Designing a minibinder for a bacterial DUF6883 domain-containing protein

The target is a bacterial DUF6883 domain-containing protein.

Target sequence: MPNASEAEVPEAKIVRYLLNPNHRSGKSKAQFFLRHGFRSEEWAKLATALLQHASENEVTRREPTPLGERFVIDGLIALADGSTAMLRVVWFIETGETIARLATAYPVRSKRTTQ

Starting binder sequence: DNDDEEDARRMFRAENLIILMRRLGGGGMPLKPAADYTPADTDRLAAEVRRQARSSRSRAAFEWIMNQ

This is the structural model for those sequences.
């Protein structure tokens, strides 16, 4: 992902969505992060973890749109309780900009199942 | 899991409607962070974007957003 080290994680996305267990449609995402030790009072810990995830993992899918480019990154993340999960994080770079903004993040199943 | 994918698509739609509304000038409707949009808020935003998207280019962008 271009300029991953400079990506933006808006406080609203963390506090009012990904760590908000009362969010109308994002409740299951919030329950996951809260269950694994993240707290709204320390929202920057989740923001830092998401930025590190973006810097350490390859882009799984890159999708052009009329308004910008969507980046899907599937990779392992270290959670606040010390456990590890496969996390899908979605970023967006608006046309004419160079810096990604966080769209969403949630756990997914590993695709590395083999015989 | 399906709830997470559905919510991801809803968040993507809200985010892009906000972007398009800003490019259209956004007059008459206050915008807020995408995280604060309920499904009903997103429907109202979509209706307003549809009303303001008058060019063929802005219409095409709107239709693309709504088919995702």
């Amino acid at each position: 992902m271009p300029n991953a080290s400079e990506a933006e994680v808006p406080e609203a996305k963390i506090v009012r969505y990904l760590l908000n267990p009362n969010h109308r449609s994002g409740k299951s995402k919030a329950q996951f992060f809260l269950r694994h030790g993240f707290r709204s009072e320390e929202w920057a810990k989740l923001a830092t973890a998401l930025l590190q995830h973006a810097s350490e993992n390859e882009v799984t899918r890159r999708e052009p749109t009329p308004l910008g480019e969507r980046f899907v990154i599937d990779g392992l993340i270290a959670l606040a309780d010390g456990s590890t999960a496969m996390l899908r994080v979605v970023w967006f770079i608006e046309t004419g900009e160079t810096i990604a903004r966080l769209a969403t993040a949630y756990p997914v199943r590993s695709k590395r199942t083999t015989q | 899991d399906n709830d997470d994918e559905e919510d991801a698509r809803r968040m993507f739609r809200a985010e892009n409607l906000i972007i398009l509304m800003r490019r259209l000038g956004g007059g008459g409707m206050p915008l807020k962070p995408a995280a604060d949009y309920t499904p009903a808020d997103t429907d109202r935003l979509a209706a307003e974007v549809r009303r303001q998207a008058r060019s063929s280019r802005s219409r095409a962008a709107f239709e693309w957003i709504m088919n995702q």

All structures and outcomes here are computational predictions, and none comes from a binding measurement.

What happens with E15Q and N16W together? In the binder's first helix, E15 forms a salt bridge with target K13, and N16 rests against target L67. Predicted affinity decreases sharply, and the variant finds no reliable binding pose. Losing the charge, adding a bulky ring, or both could be responsible.

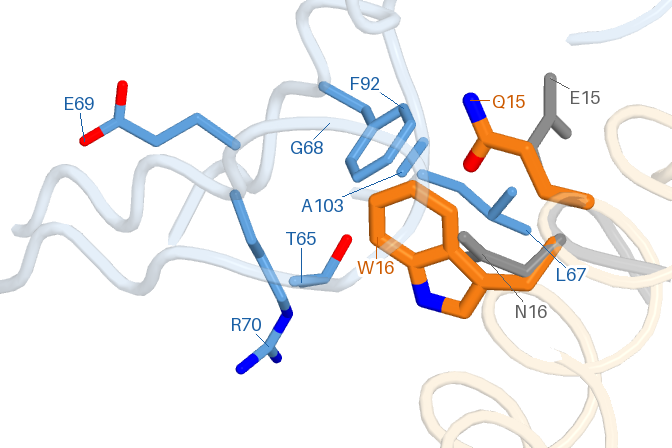
E15Q and N16W laid onto the earlier pose near target L67, R70 and F92, with old side chains gray, new ones orange and target residues blue. Dashes in these pictures mark polar contacts in a single prediction; the text follows the consensus of the predictions, so the two can differ.

What does D4N do? Near the start of the first helix, D4 contacts target Y106, hydrogen-bonds to S28 and makes a salt bridge and a backbone hydrogen bond with K29. Predicted affinity increases, making this variant the current lead. N4 keeps the backbone bond and the Y106 contact but gives up the salt bridge and the S28 bond. The charge seems dispensable, although the contacts do not explain the gain.

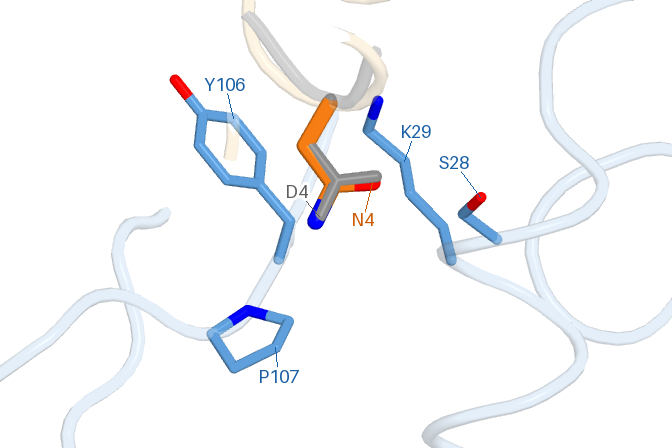
D4N beside target S28, K29 and Y106.

How does the current lead respond to E5D with E15T? Binder E5 pairs with target R88 and both hydrogen-bonds to and lies against Y106, while E15 pairs with K13. There is a large decrease in predicted affinity. The shorter D5 keeps both polar links but loses the packing, and T15 hardly reaches K13. The missing salt bridge is a plausible cause, though the substitutions cannot be separated.

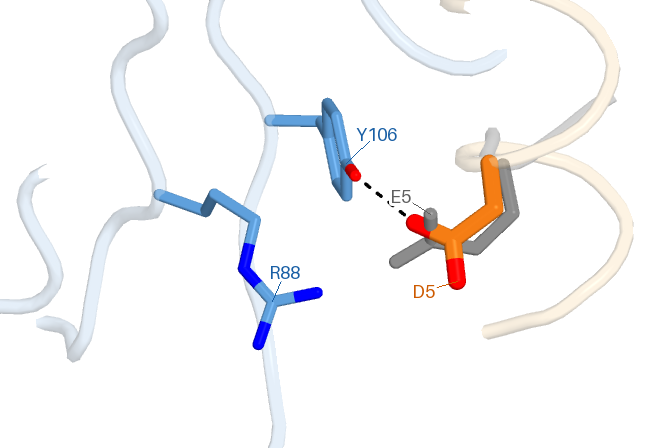
E5D with target R88 and Y106.

What about W64D, in the binder's third helix? W64 lies against target T65 and P66. Predicted affinity is essentially unchanged, so the current lead stays. D64 touches only P66, and binder F12 shifts from target F92 toward V90 and A103. The large ring appears to contribute little.

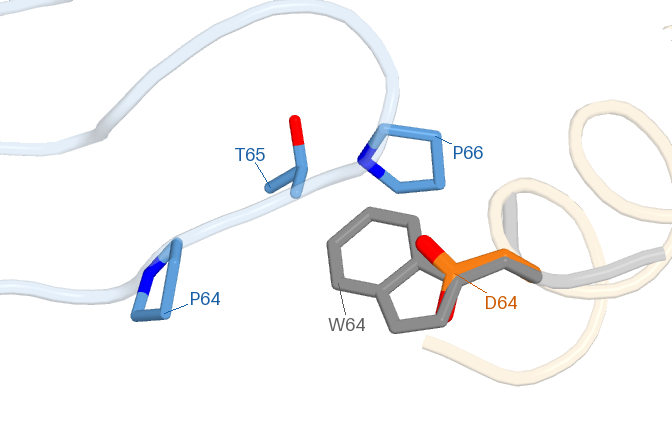
W64D next to target T65 and P66.

What follows from combining F12L and L20A? Both sit in the first helix, F12 against target R70 and F92, and L20 against L67. Predicted affinity decreases steeply, leaving no dependable pose. Both substitutions shrink nonpolar side chains facing the same patch, but this variant cannot show which loss matters.

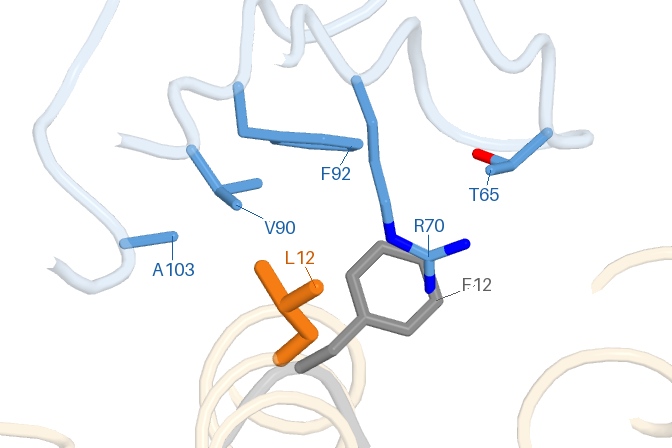
F12L among target R70, V90 and F92.

How does R10N fare? This first-helix arginine leans on target S25. The result is a large decrease in predicted affinity. N10 makes no lasting contact, and binder A8 and M11 lose their packing on target Y106 and K13. The long arginine may help seat the helix, or asparagine, a poor helix former, may unsettle it.

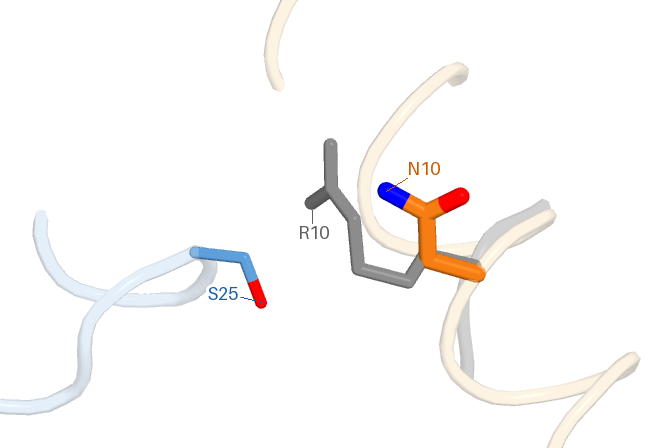
R10N near target S25.

What does N16F do on its own? Binder N16 touches only target L67. Predicted affinity again decreases sharply. F16 reaches L67, R70 and F92, but binder F12 loses target F92, M11 loses K13, and D7 loses its hydrogen bond to S25. The rigid ring probably crowds its neighbor and displaces the helix.

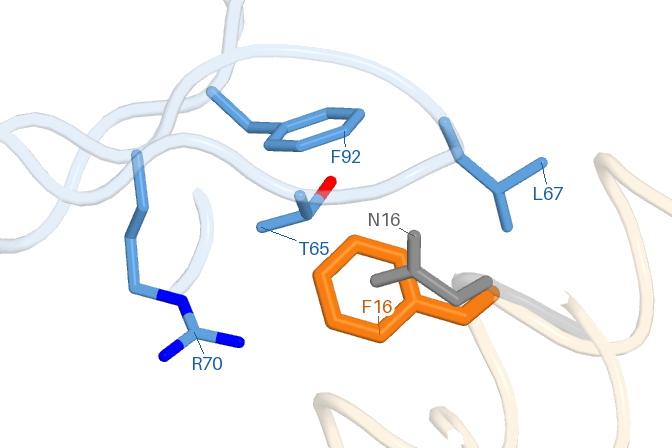
N16F with target L67, R70 and F92.

And N16M, which replaces the same L67-facing asparagine? This time predicted affinity increases, and the variant becomes the current lead. M16 packs against both L67 and F92 with no losses elsewhere. A flexible, unbranched side chain can probably fill this nonpolar space without pushing its neighbors aside.

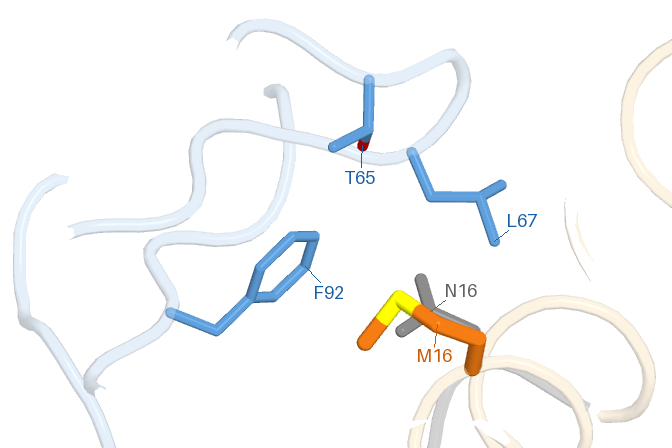
N16M with target L67 and F92.

What comes of D3Q together with P33Y? D3, early in the first helix, grazes target S28 and K29, while P33, in the following loop, rests on A12. Predicted affinity decreases. Q3 only brushes S28 and Y33 still meets A12. Despite minor new contacts, binder D7 loses target Y17, and E5 loses its hydrogen bond to Y106. Either substitution might have shifted the helix.

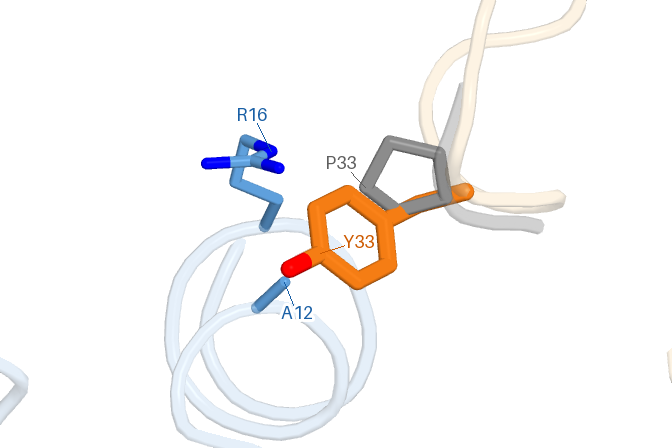
P33Y near target A12 and R16.

How do E15D and A35P behave as a pair? E15 forms the salt bridge with target K13, and loop residue A35 touches A12 and makes a backbone hydrogen bond with H23. Predicted affinity increases, and both substitutions enter the current lead. D15 keeps the salt bridge, while P35 keeps the backbone bond and nestles against A12, K13, R16 and Y17. Binder P39 also reaches target R24. Proline may fill space and stiffen the loop, but neither substitution can be credited alone.

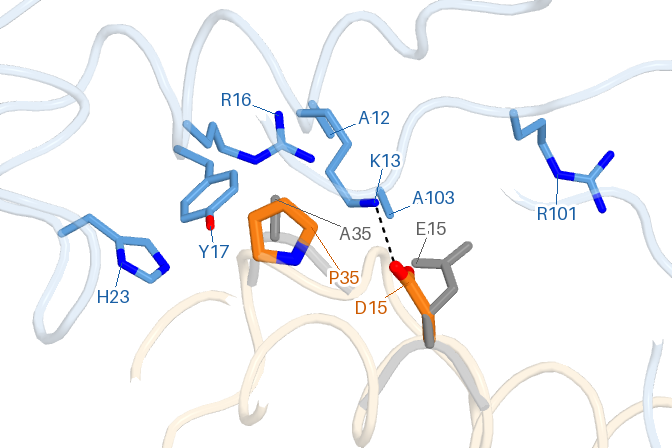
E15D and A35P with target A12, K13, R16, Y17 and H23.

What is the effect of A8F? This small first-helix residue sits against target Y106. A decrease in predicted affinity follows. F8 contacts V90 and T104 instead of Y106, suggesting that the ring cannot fit where alanine does.

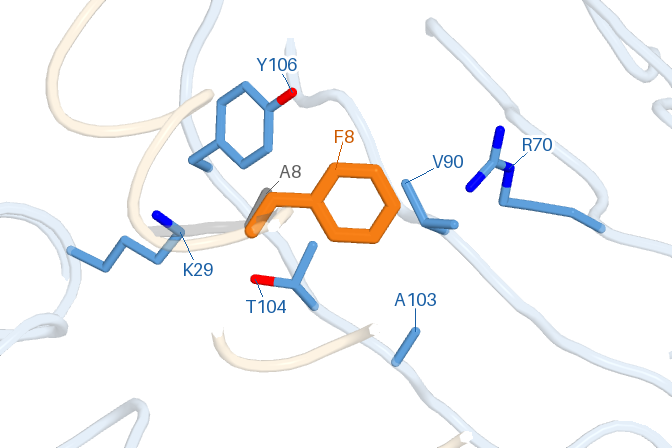
A8F among target V90, T104 and Y106.

How does M16F compare with the current lead? Binder M16 lies against target L67 and F92. Predicted affinity decreases. F16 adds R70 and binder F12 gains contacts too, but D7 loses its hydrogen bonds to target Y17 and S25. As with N16F, a ring here seems to disturb contacts farther along the helix.

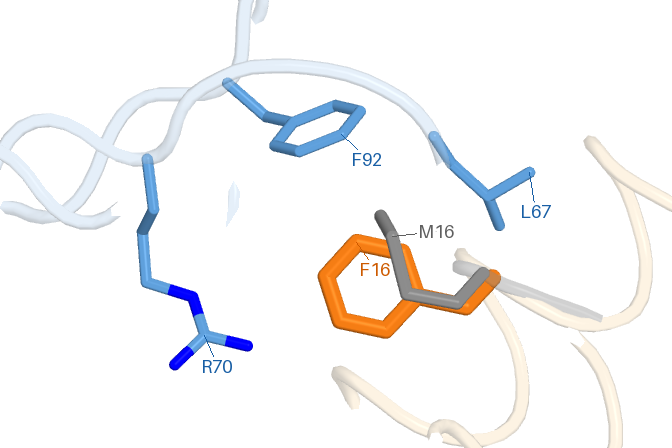
M16F with target L67, R70 and F92.

What if N4W is combined with I19N? N4 contacts target K29 and Y106, and I19, later in the same helix, packs against L67, F92 and E94. The pair decreases predicted affinity. W4 spreads across S28, K29, Y106 and P107, but N19 retains only E94. Lost nonpolar packing at position 19 may outweigh the added contacts, though tryptophan could itself be unfavorable.

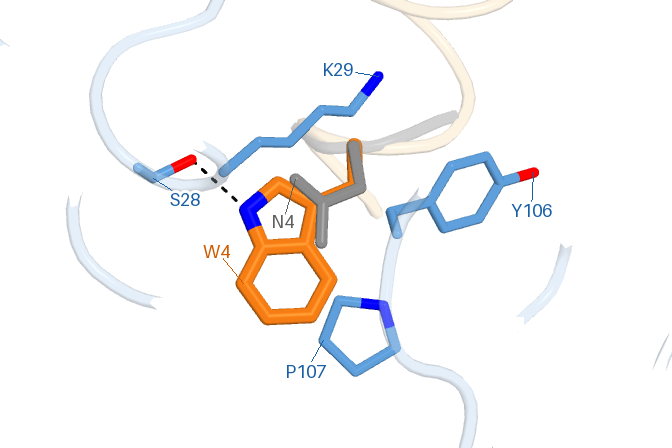
N4W with target S28, K29, Y106 and P107.

What do E5V and R23L do together? At opposite ends of the first helix, E5 engages target R88 and Y106, while R23 pairs with E94 and hydrogen-bonds to the T95 backbone. Predicted affinity holds about level, and neither is kept. V5 and L23 only graze Y106 and L67, respectively. The lost salt bridges may be worth little, as is common for solvent-exposed pairs.

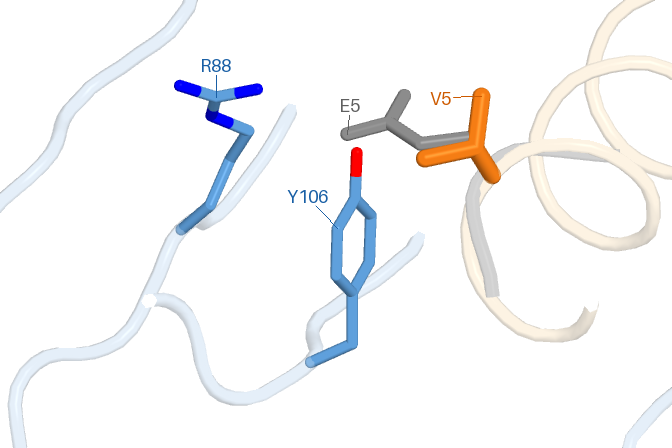
E5V near target R88 and Y106.

How does N4G with P35V turn out? N4 packs on target K29 and Y106, and P35 on A12, K13, R16 and Y17. Predicted affinity decreases. G4 keeps only the backbone bond to K29, V35 loses R16, and binder P39 leaves target R24. Glycine removes packing and may fray the helix, but this variant alone cannot assign the cause.

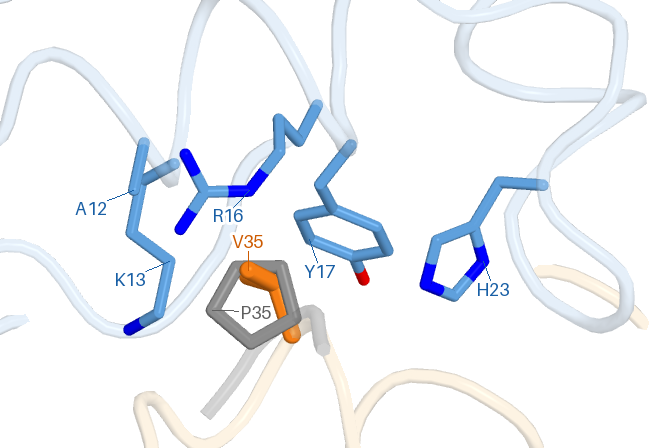
P35V with target A12, K13, R16 and Y17.

What about M16L with P35E? M16 covers target L67 and F92, while P35 sits against the helix bearing A12 and K13. This pairing decreases predicted affinity. L16 touches the same residues as methionine, and E35 gains a salt bridge with K13 but loses A12 and R16. Binder M11 and I65 also lose target K13 and L67. E35 may compete for the lysine, or branched leucine may fit less well.

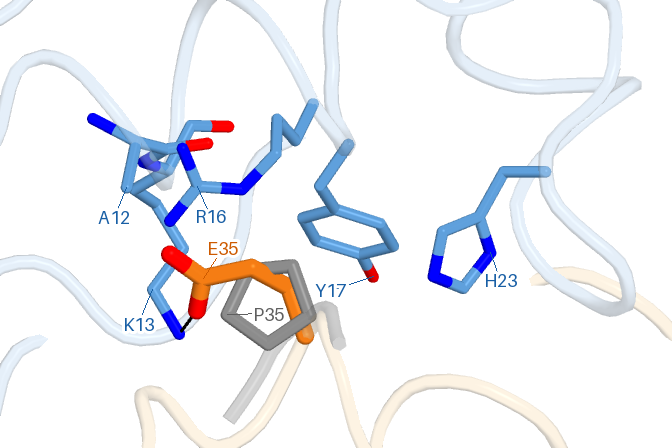
P35E with target K13, Y17 and H23.

What does P35V do alone? The loop proline contacts target A12, K13, R16 and Y17 and bonds through its backbone to H23. Predicted affinity barely moves, and proline stays. V35 keeps everything except R16, so another compact nonpolar residue seems adequate. This points to N4G, alone or in combination, as the source of that earlier pair's decrease.

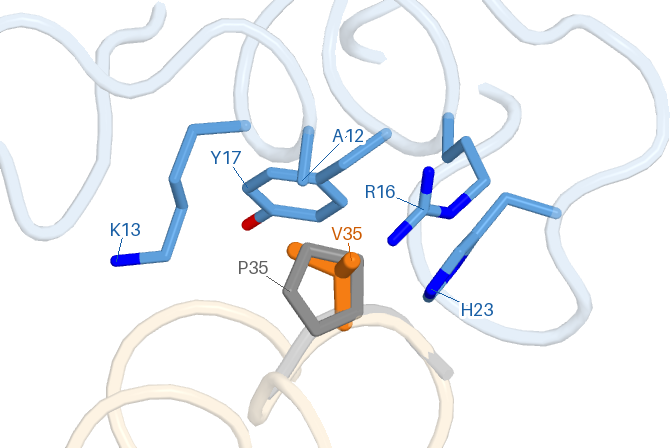
P35V alone, with target A12, K13, Y17 and H23.

How does W64Y compare? The third-helix tryptophan rests on target T65 and P66. No appreciable change in predicted affinity results, so W64 remains. Y64 touches both residues, and together with W64D this suggests a tolerant position.

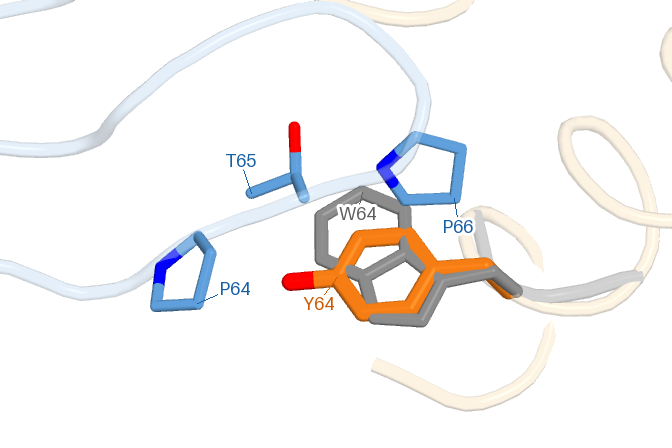
W64Y next to target T65 and P66.

What happens with F12L alone? Binder F12 packs against target R70 and F92. Predicted affinity stays about the same, and the current lead is retained. L12 keeps R70 but loses F92, while binder A61 gains target P66 and I65 loses L67. The ring appears optional, so the earlier loss of the pose probably involves L20A or the combination, though the lead has changed since then.

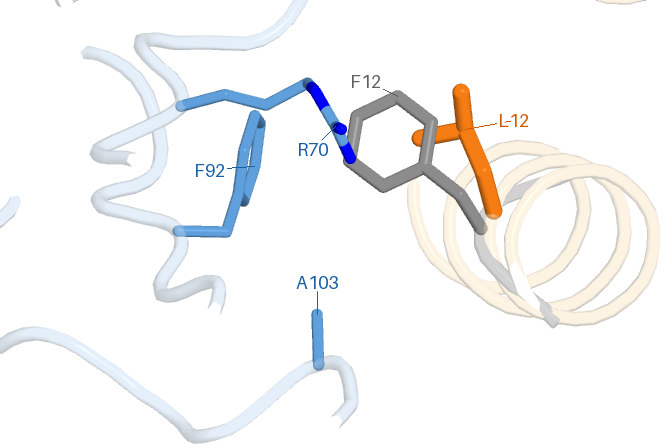
F12L with target R70 and F92.

The best design overall carries D4N, E15D, N16M and A35P. Its interface is modelled confidently, and its predicted affinity increases greatly over the start.

Final binder sequence: DNDNEEDARRMFRADMLIILMRRLGGGGMPLKPAPDYTPADTDRLAAEVRRQARSSRSRAAFEWIMNQ

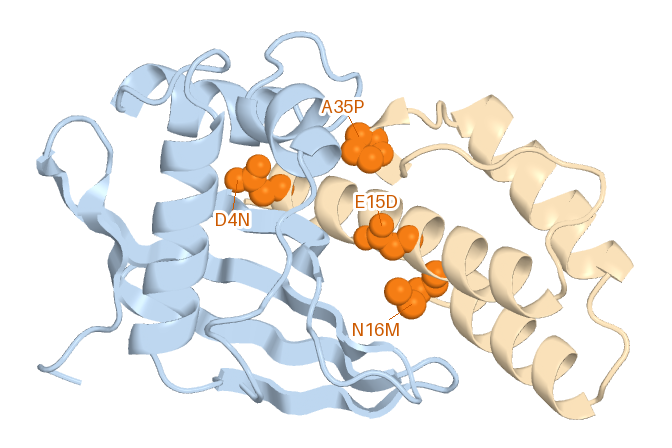
The final complex, with the target pale blue, the binder pale orange and the changed side chains as orange spheres.

What does this target want from a binder? The predictions favor a helix that covers target L67, F92 and R70 with nonpolar side chains: flexible methionine at binder position 16, phenylalanine or leucine at 12, and probably I19 and L20, which were changed only in pairs. They also favor an acid at 15 facing target K13, again on paired evidence, and a compact proline or valine at 35 against A12, K13 and Y17.

Toward the helix's start, the models prefer asparagine over aspartate at 4, small alanine at 8 and arginine at 10. Binder D7 is never substituted, but its hydrogen bonds to target Y17 or S25 disappear in several variants with lower predicted affinity. Position 64 is forgiving, and positions 5 and 23 can lose their salt bridges together at little predicted cost. The predictions argue against aromatic rings at 8 and 16, asparagine at 10 and probably glycine at 4, and against adding local contacts at the expense of the helix's overall fit.